A helix that carries greasy side chains next to charged and polar ones poses a chemical problem: a binder has to cover the first kind without burying the second unpartnered. The site on this target, the chemotaxis response regulator protein-glutamate methylesterase from Burkholderiales, offered that mixture, along with neighbouring polar loops. A 69-residue, three-helix minibinder was mutated against it, and each mutant was compared with the best design so far, called the reference. All structures and binding effects here were computed, and none was measured.

Target sequence: MGFRAYIVEDSVTIRDNLKEALKELADVEALGEADTEQEGKDWLLSHAEQWDIAIVDLFLREGSGLNVLEACRRRRPQQKMVVLSNHATREIRWRCAQLGADAVFDKSTEIDALMTWCRREQQRRATAGGVTEPGGAGARSGLH

Starting binder: PPSEEELERLMPEAARRVKRRLRRRGLTLDEDNPRARAALKIALIMVVSSDDPERAADEGVDFVVEALQ

This is the structural model for those sequences.
Amino acid sequence: MGFRAYIVEDSVTIRDNLKEALKELADVEALGEADTEQEGKDWLLSHAEQWDIAIVDLFLREGSGLNVLEACRRRRPQQKMVVLSNHATREIRWRCAQLGADAVFDKSTEIDALMTWCRREQQRRATAGGVTEPGGAGARSGLH
Amino acid sequence: PPSEEELERLMPEAARRVKRRLRRRGLTLDEDNPRARAALKIALIMVVSSDDPERAADEGVDFVVEALQ
């Protein structure tokens, strides 16, 4: 049971390559994508129970990924906002963190780290949840 | 960031840079294998997103090798 992602990225080429990599290398399935800030915000806010990770490019031809980040600042704890950007400078990383991003990755140097991060988050959720068993079996392990 | 038109020109060049480096290590990528194809796609994004495509190709090839081990 892999993570469900939404991608806010206006390059079809980048989007298509990223979707395949996420599926094959990180067990992340893309539910869809947005070309623009407004489309991204509308979908993410309207589908709050359906996505686990939003992968957002800051530099969109129409709008800004920073505004998508800000719009989703209040979200469920299990919903992760991740930035994937061409120039993830220290200042940009700081700004994204202030807007509630869970992680920031540079497209040219850190896409491998994005894949690792996704796998780690899936494992963290599976371990913290501990609820694959129905009913009474899970309560037993609480003695640790 | 490159336009979509620039990416159409840059992607084949990025693929050549990555595949050449794989060949120098004695490796050939099986592009019919979904995992191999996905690893290549990550390396291509790294190269076309970089101001230094030669360095990015080196790093991308390292990623491809690690991903397929």

The first mutant, R35K, was expected to bind about as well as the starting design. On the binder's second helix, both arginine and lysine rested against target L25, suggesting that either long hydrocarbon stem could serve. The reference stayed unchanged.

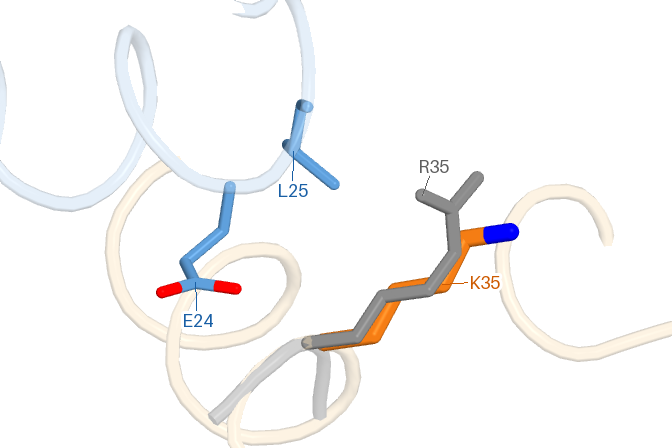
R35K beside target E24 and L25, with the old side chain in gray, the new one in orange and target residues in blue. Here and below, any dashes link polar atoms that lie close in one sampled model; some don't hold up in repeat predictions, and the text doesn't count them.

K41L was expected to be a stronger binder and became the reference. Lysine, on the second helix, had hydrogen-bonded to target N17 and lain against N17 and E20. Leucine gave up the bond but kept the packing, while binder A38 gained contact with target A21. A snug nonpolar fit apparently outweighed the polar interaction.

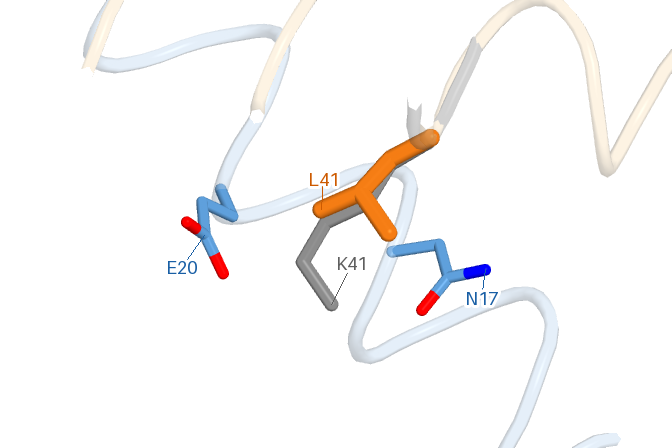
K41L with target N17 and E20.

P1G/S49N left expected binding about level and was not kept. Glycine, like proline, only grazed target N86. Asparagine preserved the packing of S49 against target K107 and S108 and added a hydrogen bond to N86, while binder E4 and M46 picked up target S11 and T109, respectively. The extra contacts brought no net gain.

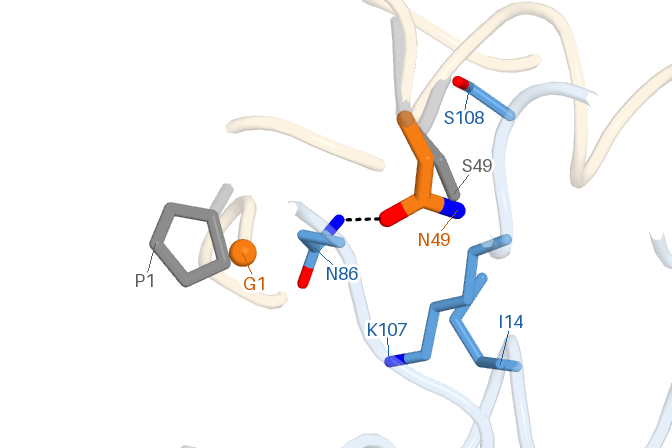
S49N and P1G with target I14, N86, K107 and S108.

M11L was expected to be a much weaker binder. Both side chains sat against target T13 from the binder's first helix, so the contacts did not explain the drop. Perhaps flexible, unbranched methionine fitted a space that leucine could not.

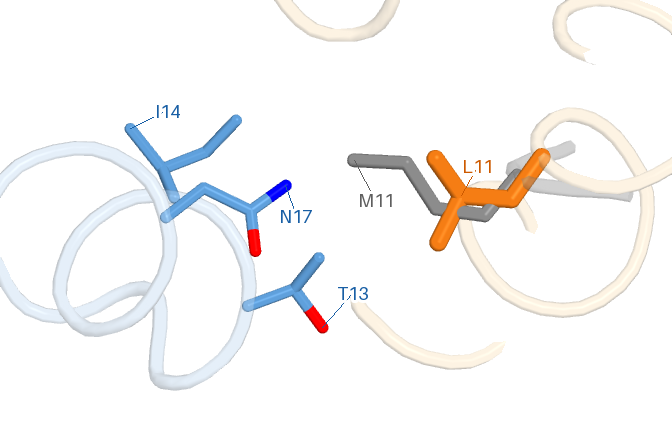
M11L with target T13, I14 and N17.

For E4R/L41D, the expectation was far weaker binding, and no reliable bound arrangement emerged. Binder E4 had hydrogen-bonded to target S11 and T13 and to the backbone of V12 and T13. Arginine reversed that charge, while aspartate replaced a packing leucine with an acid near target E20. Either could have been damaging.

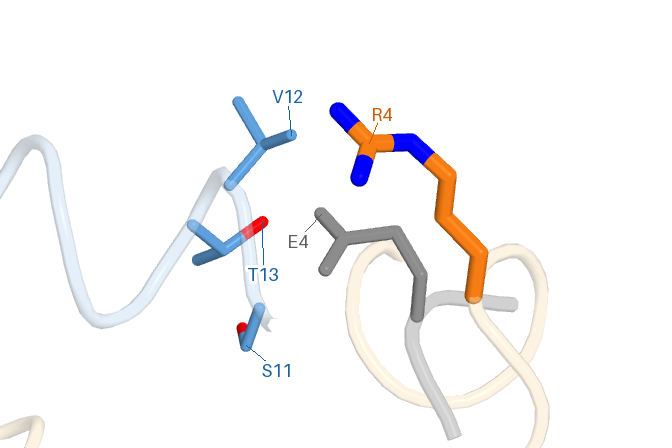
E4R, with the mutant laid onto the earlier design's pose, beside target S11, V12 and T13.

P1M was expected to be a weaker binder. At the binder's N-terminus, methionine brushed target F59 as well as the N86 that proline had skimmed. Such light contacts offered no clear reason for the loss.

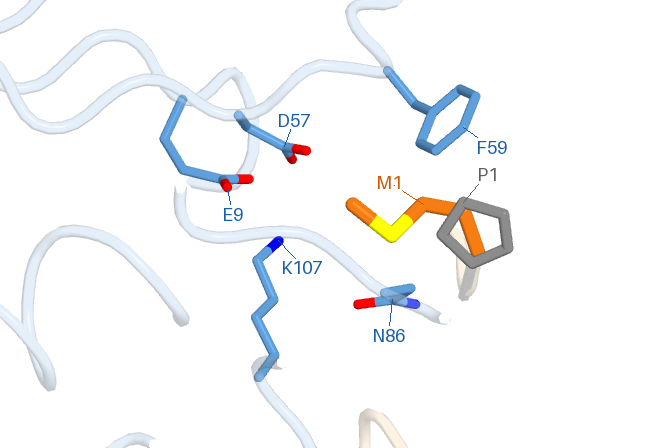
P1M with target E9, D57, F59, N86 and K107.

With P1T/L7I, the design was expected to be a stronger binder, and both mutations were carried forward. Threonine only grazed target F59 and N86. On the first helix, L7 had packed against target I14 in the reference, whereas isoleucine reached both T13 and I14. Binder E4 also settled against target S11. Branching nearer the backbone may have suited position 7, but neither mutation was tested alone.

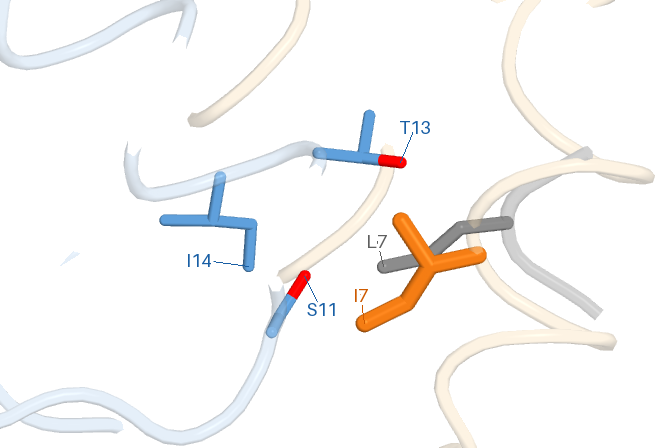
L7I with target S11, T13 and I14.

A38K was expected to be a far weaker binder. The alanine, on the second helix, had nestled against target A21, E24 and L25, and with lysine the model found no convincing placement. The likely problem was room, since a long, charged side chain would struggle where the helices approached so closely.

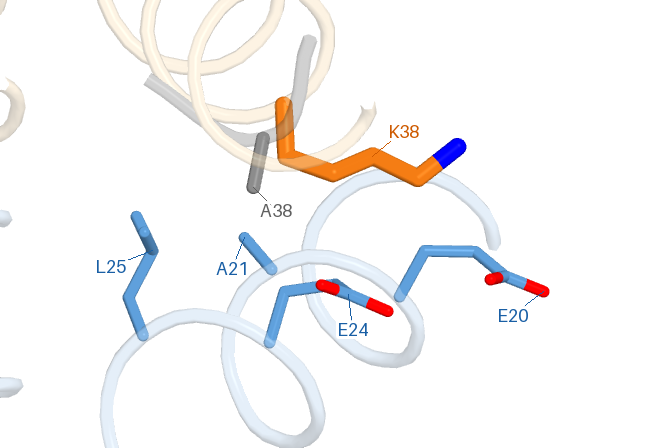
A38K with target E20, A21, E24 and L25.

E8Q gave a design expected to be a stronger binder, and it took over as the reference. Glutamate and glutamine on the first helix both made only glancing contact with target T13, leaving the gain unexplained by contacts. Removing a negative charge near a target face bearing several acids may have helped.

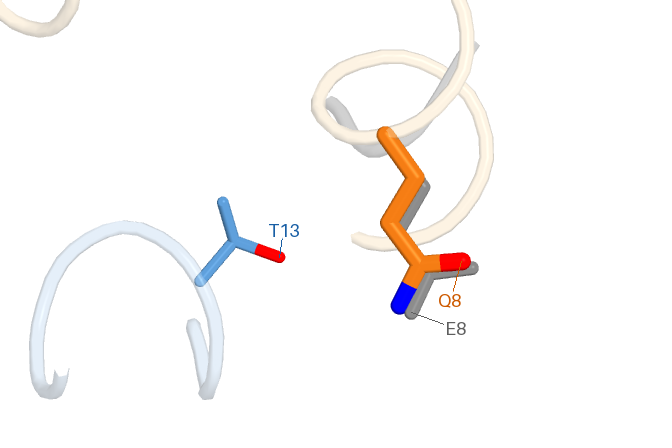
E8Q with target T13.

P2I made little difference to expected binding and was set aside. Proline, near the binder's N-terminus, had just skimmed target N86, and isoleucine had no lasting contact, so there was little to lose.

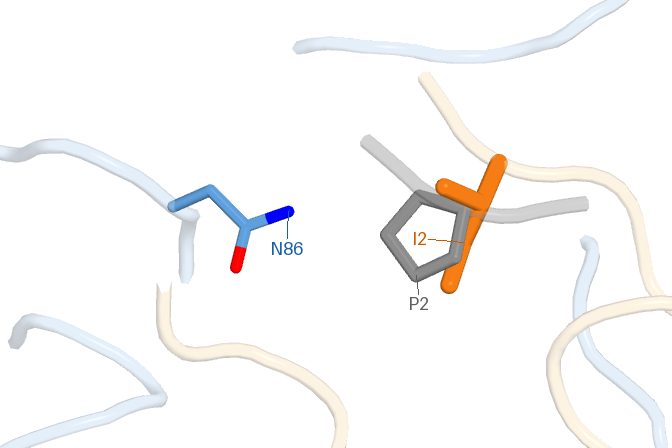
P2I with target N86.

D32S was likewise expected to bind about as well as the reference. Neither residue in this binder loop engaged the target steadily. Unlike E8Q, this removal of an acid brought no gain, and it was not retained.

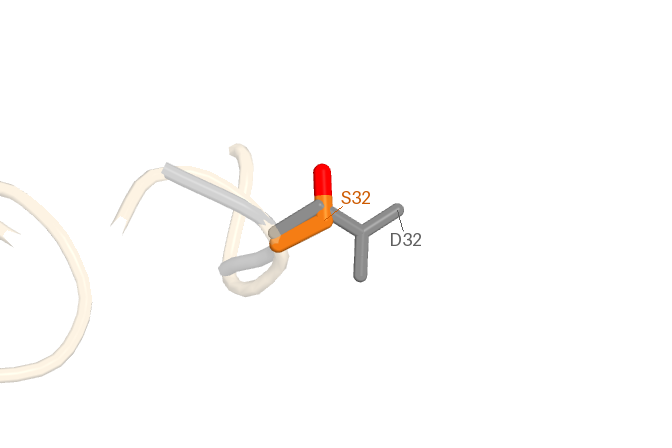
D32S, with no target residue close enough to be drawn.

Expected binding also held steady for T28V, which was not adopted. Swapping a hydroxyl for a methyl made the same loop greasier, but neither side chain had a consistent partner on the target.

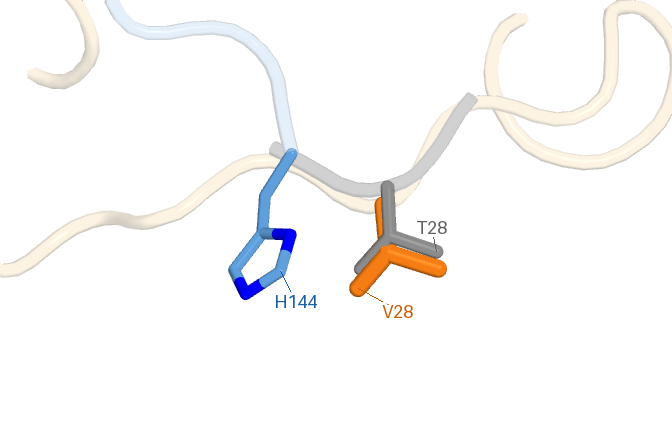
T28V with target H144.

E4Q/A38V was expected to be a much weaker binder, with no dependable pose. Glutamine removed the charge from the hydrogen-bonding group at target S11, V12 and T13, while valine added bulk against target A21, E24 and L25. Crowding at position 38 would agree with A38K, though the two effects could not be separated.

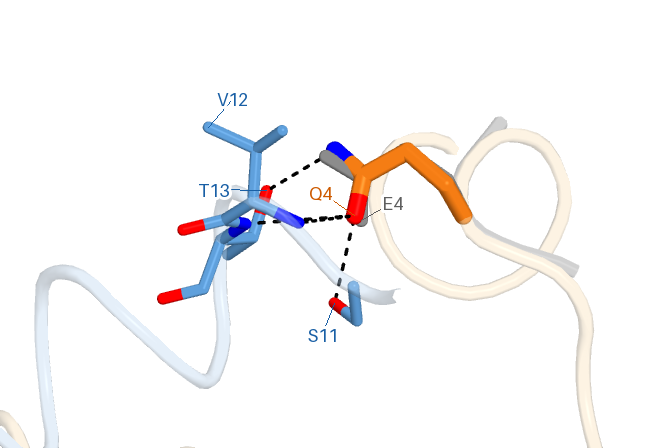
E4Q with target S11, V12 and T13.

L27F/L29I came out roughly even in expected binding, so the reference stood. These binder loop positions lacked stable target contacts before and after, and reshaping their hydrophobic side chains added nothing evident.

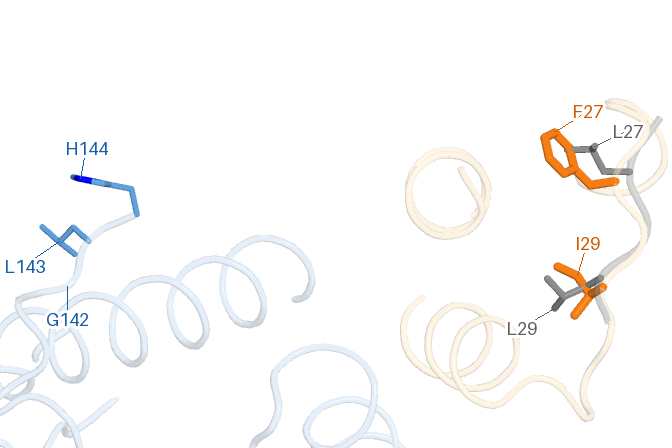
L27F and L29I with target G142, L143 and H144.

R21L was expected to be neither a stronger nor a weaker binder, and was left behind. This position on the binder's first helix stayed clear of the interface with either residue, which probably explained its tolerance.

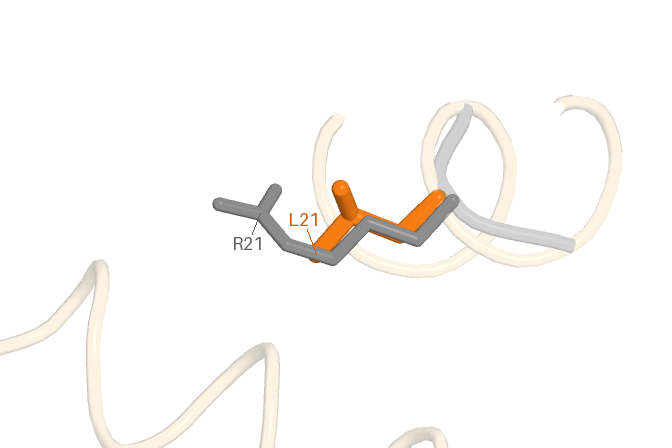
R21L, with no target residue near enough to be drawn.

E4K was expected to be a far weaker binder. Lysine lost the glutamate's hydrogen bonds to target S11, V12 and T13, instead bonding to the backbone of target D10 and lying against D10 and S11. A new contact between binder I42 and target L25 did not compensate. Backbone NH groups at the start of a helix, as at V12 and T13, generally welcome a carboxylate, and lysine cannot accept their hydrogen bonds. This single mutation supported a role for the acid, consistent with both double mutants that replaced it.

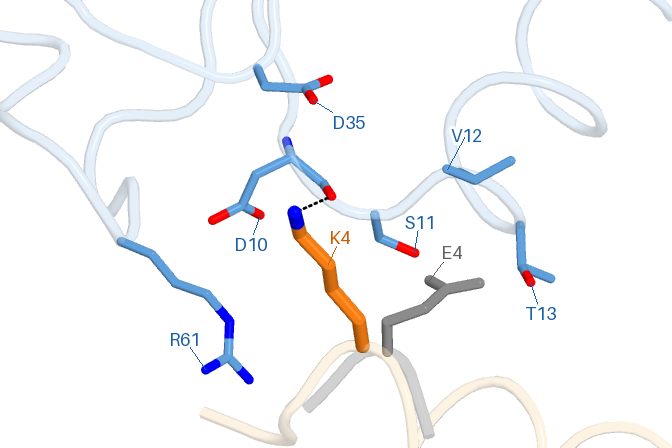
E4K with target D10, S11, V12, T13, D35 and R61.

For I45A/S50A, the design was expected to be a much weaker binder. I45, on the second helix, had packed among target I14, N17, L18 and I111, whereas alanine made only faint contacts. Loop position 50 grazed target S108 either way. Some contacts formed elsewhere, but binder M11, A38 and I42 lost target T13, A21 and M115, respectively. An emptied hydrophobic pocket was the likelier cause, although I45A was not tested separately.

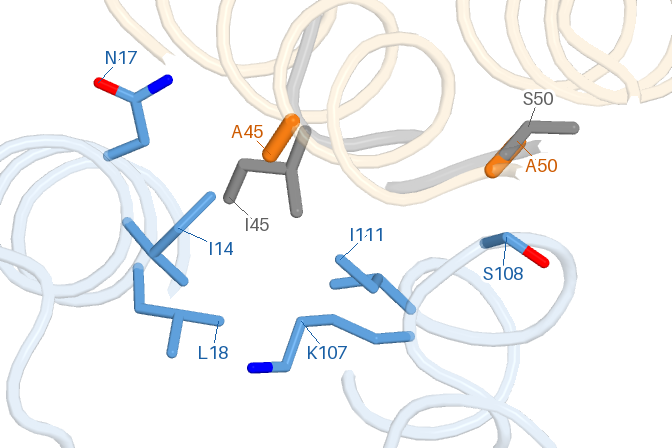
I45A and S50A with target I14, N17, L18, K107, S108 and I111.

L41I/D51M was expected to be a weaker binder. Isoleucine still lay against target N17 and E20, and methionine, in a binder loop, packed on the target H87 that aspartate had only brushed. However, binder A38 lost target A21 and binder I45 lost target L18. Isoleucine's branching may have disturbed the helix's seating, but D51M could also have contributed.

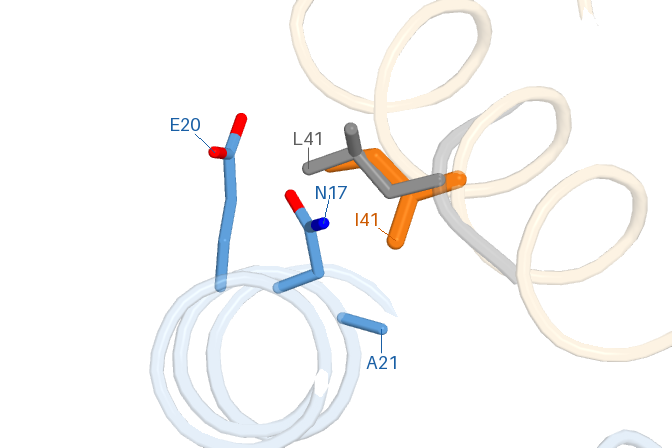
L41I with target N17, E20 and A21.

The best design overall carried P1T/L7I/E8Q/K41L. It had a confidently modelled interface and was expected to be a far stronger binder than the starting design.

Final binder: TPSEEEIQRLMPEAARRVKRRLRRRGLTLDEDNPRARAALLIALIMVVSSDDPERAADEGVDFVVEALQ

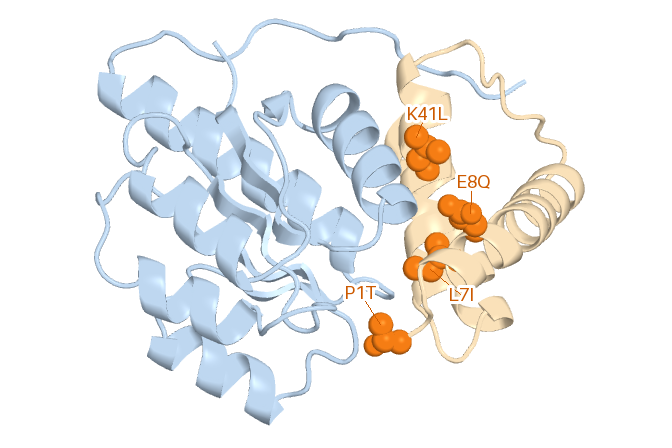
The final complex, with the target in pale blue, the binder in pale orange and the side chains that differ from the start as orange spheres.

For this target, the predictions favored a closely seated second helix with nonpolar side chains of the right size: small A38 against target A21, E24 and L25, leucine at 41 over target N17 and E20, and bulky I45 among target I14, L18 and I111. Binder I42 against target A21, I111 and M115, M46 against target S108, F63 against target L25 and D112, and the salt bridge from R37 to target E20 filled out the modelled interface, though none was varied. On the first helix, the predictions favored an acid at 4 to cap the target helix at V12 and T13, methionine at 11 and neutral glutamine at 8. Isoleucine at 7 was favored together with threonine at 1.

The predictions argued against a positive charge at binder position 4, lysine at 38, leucine at 11 and methionine at 1. Less directly, from paired mutations, they discouraged valine at 38, aspartate or isoleucine at 41, and shrinking 45. Mutations at positions with no steady target contact offered no expected gain.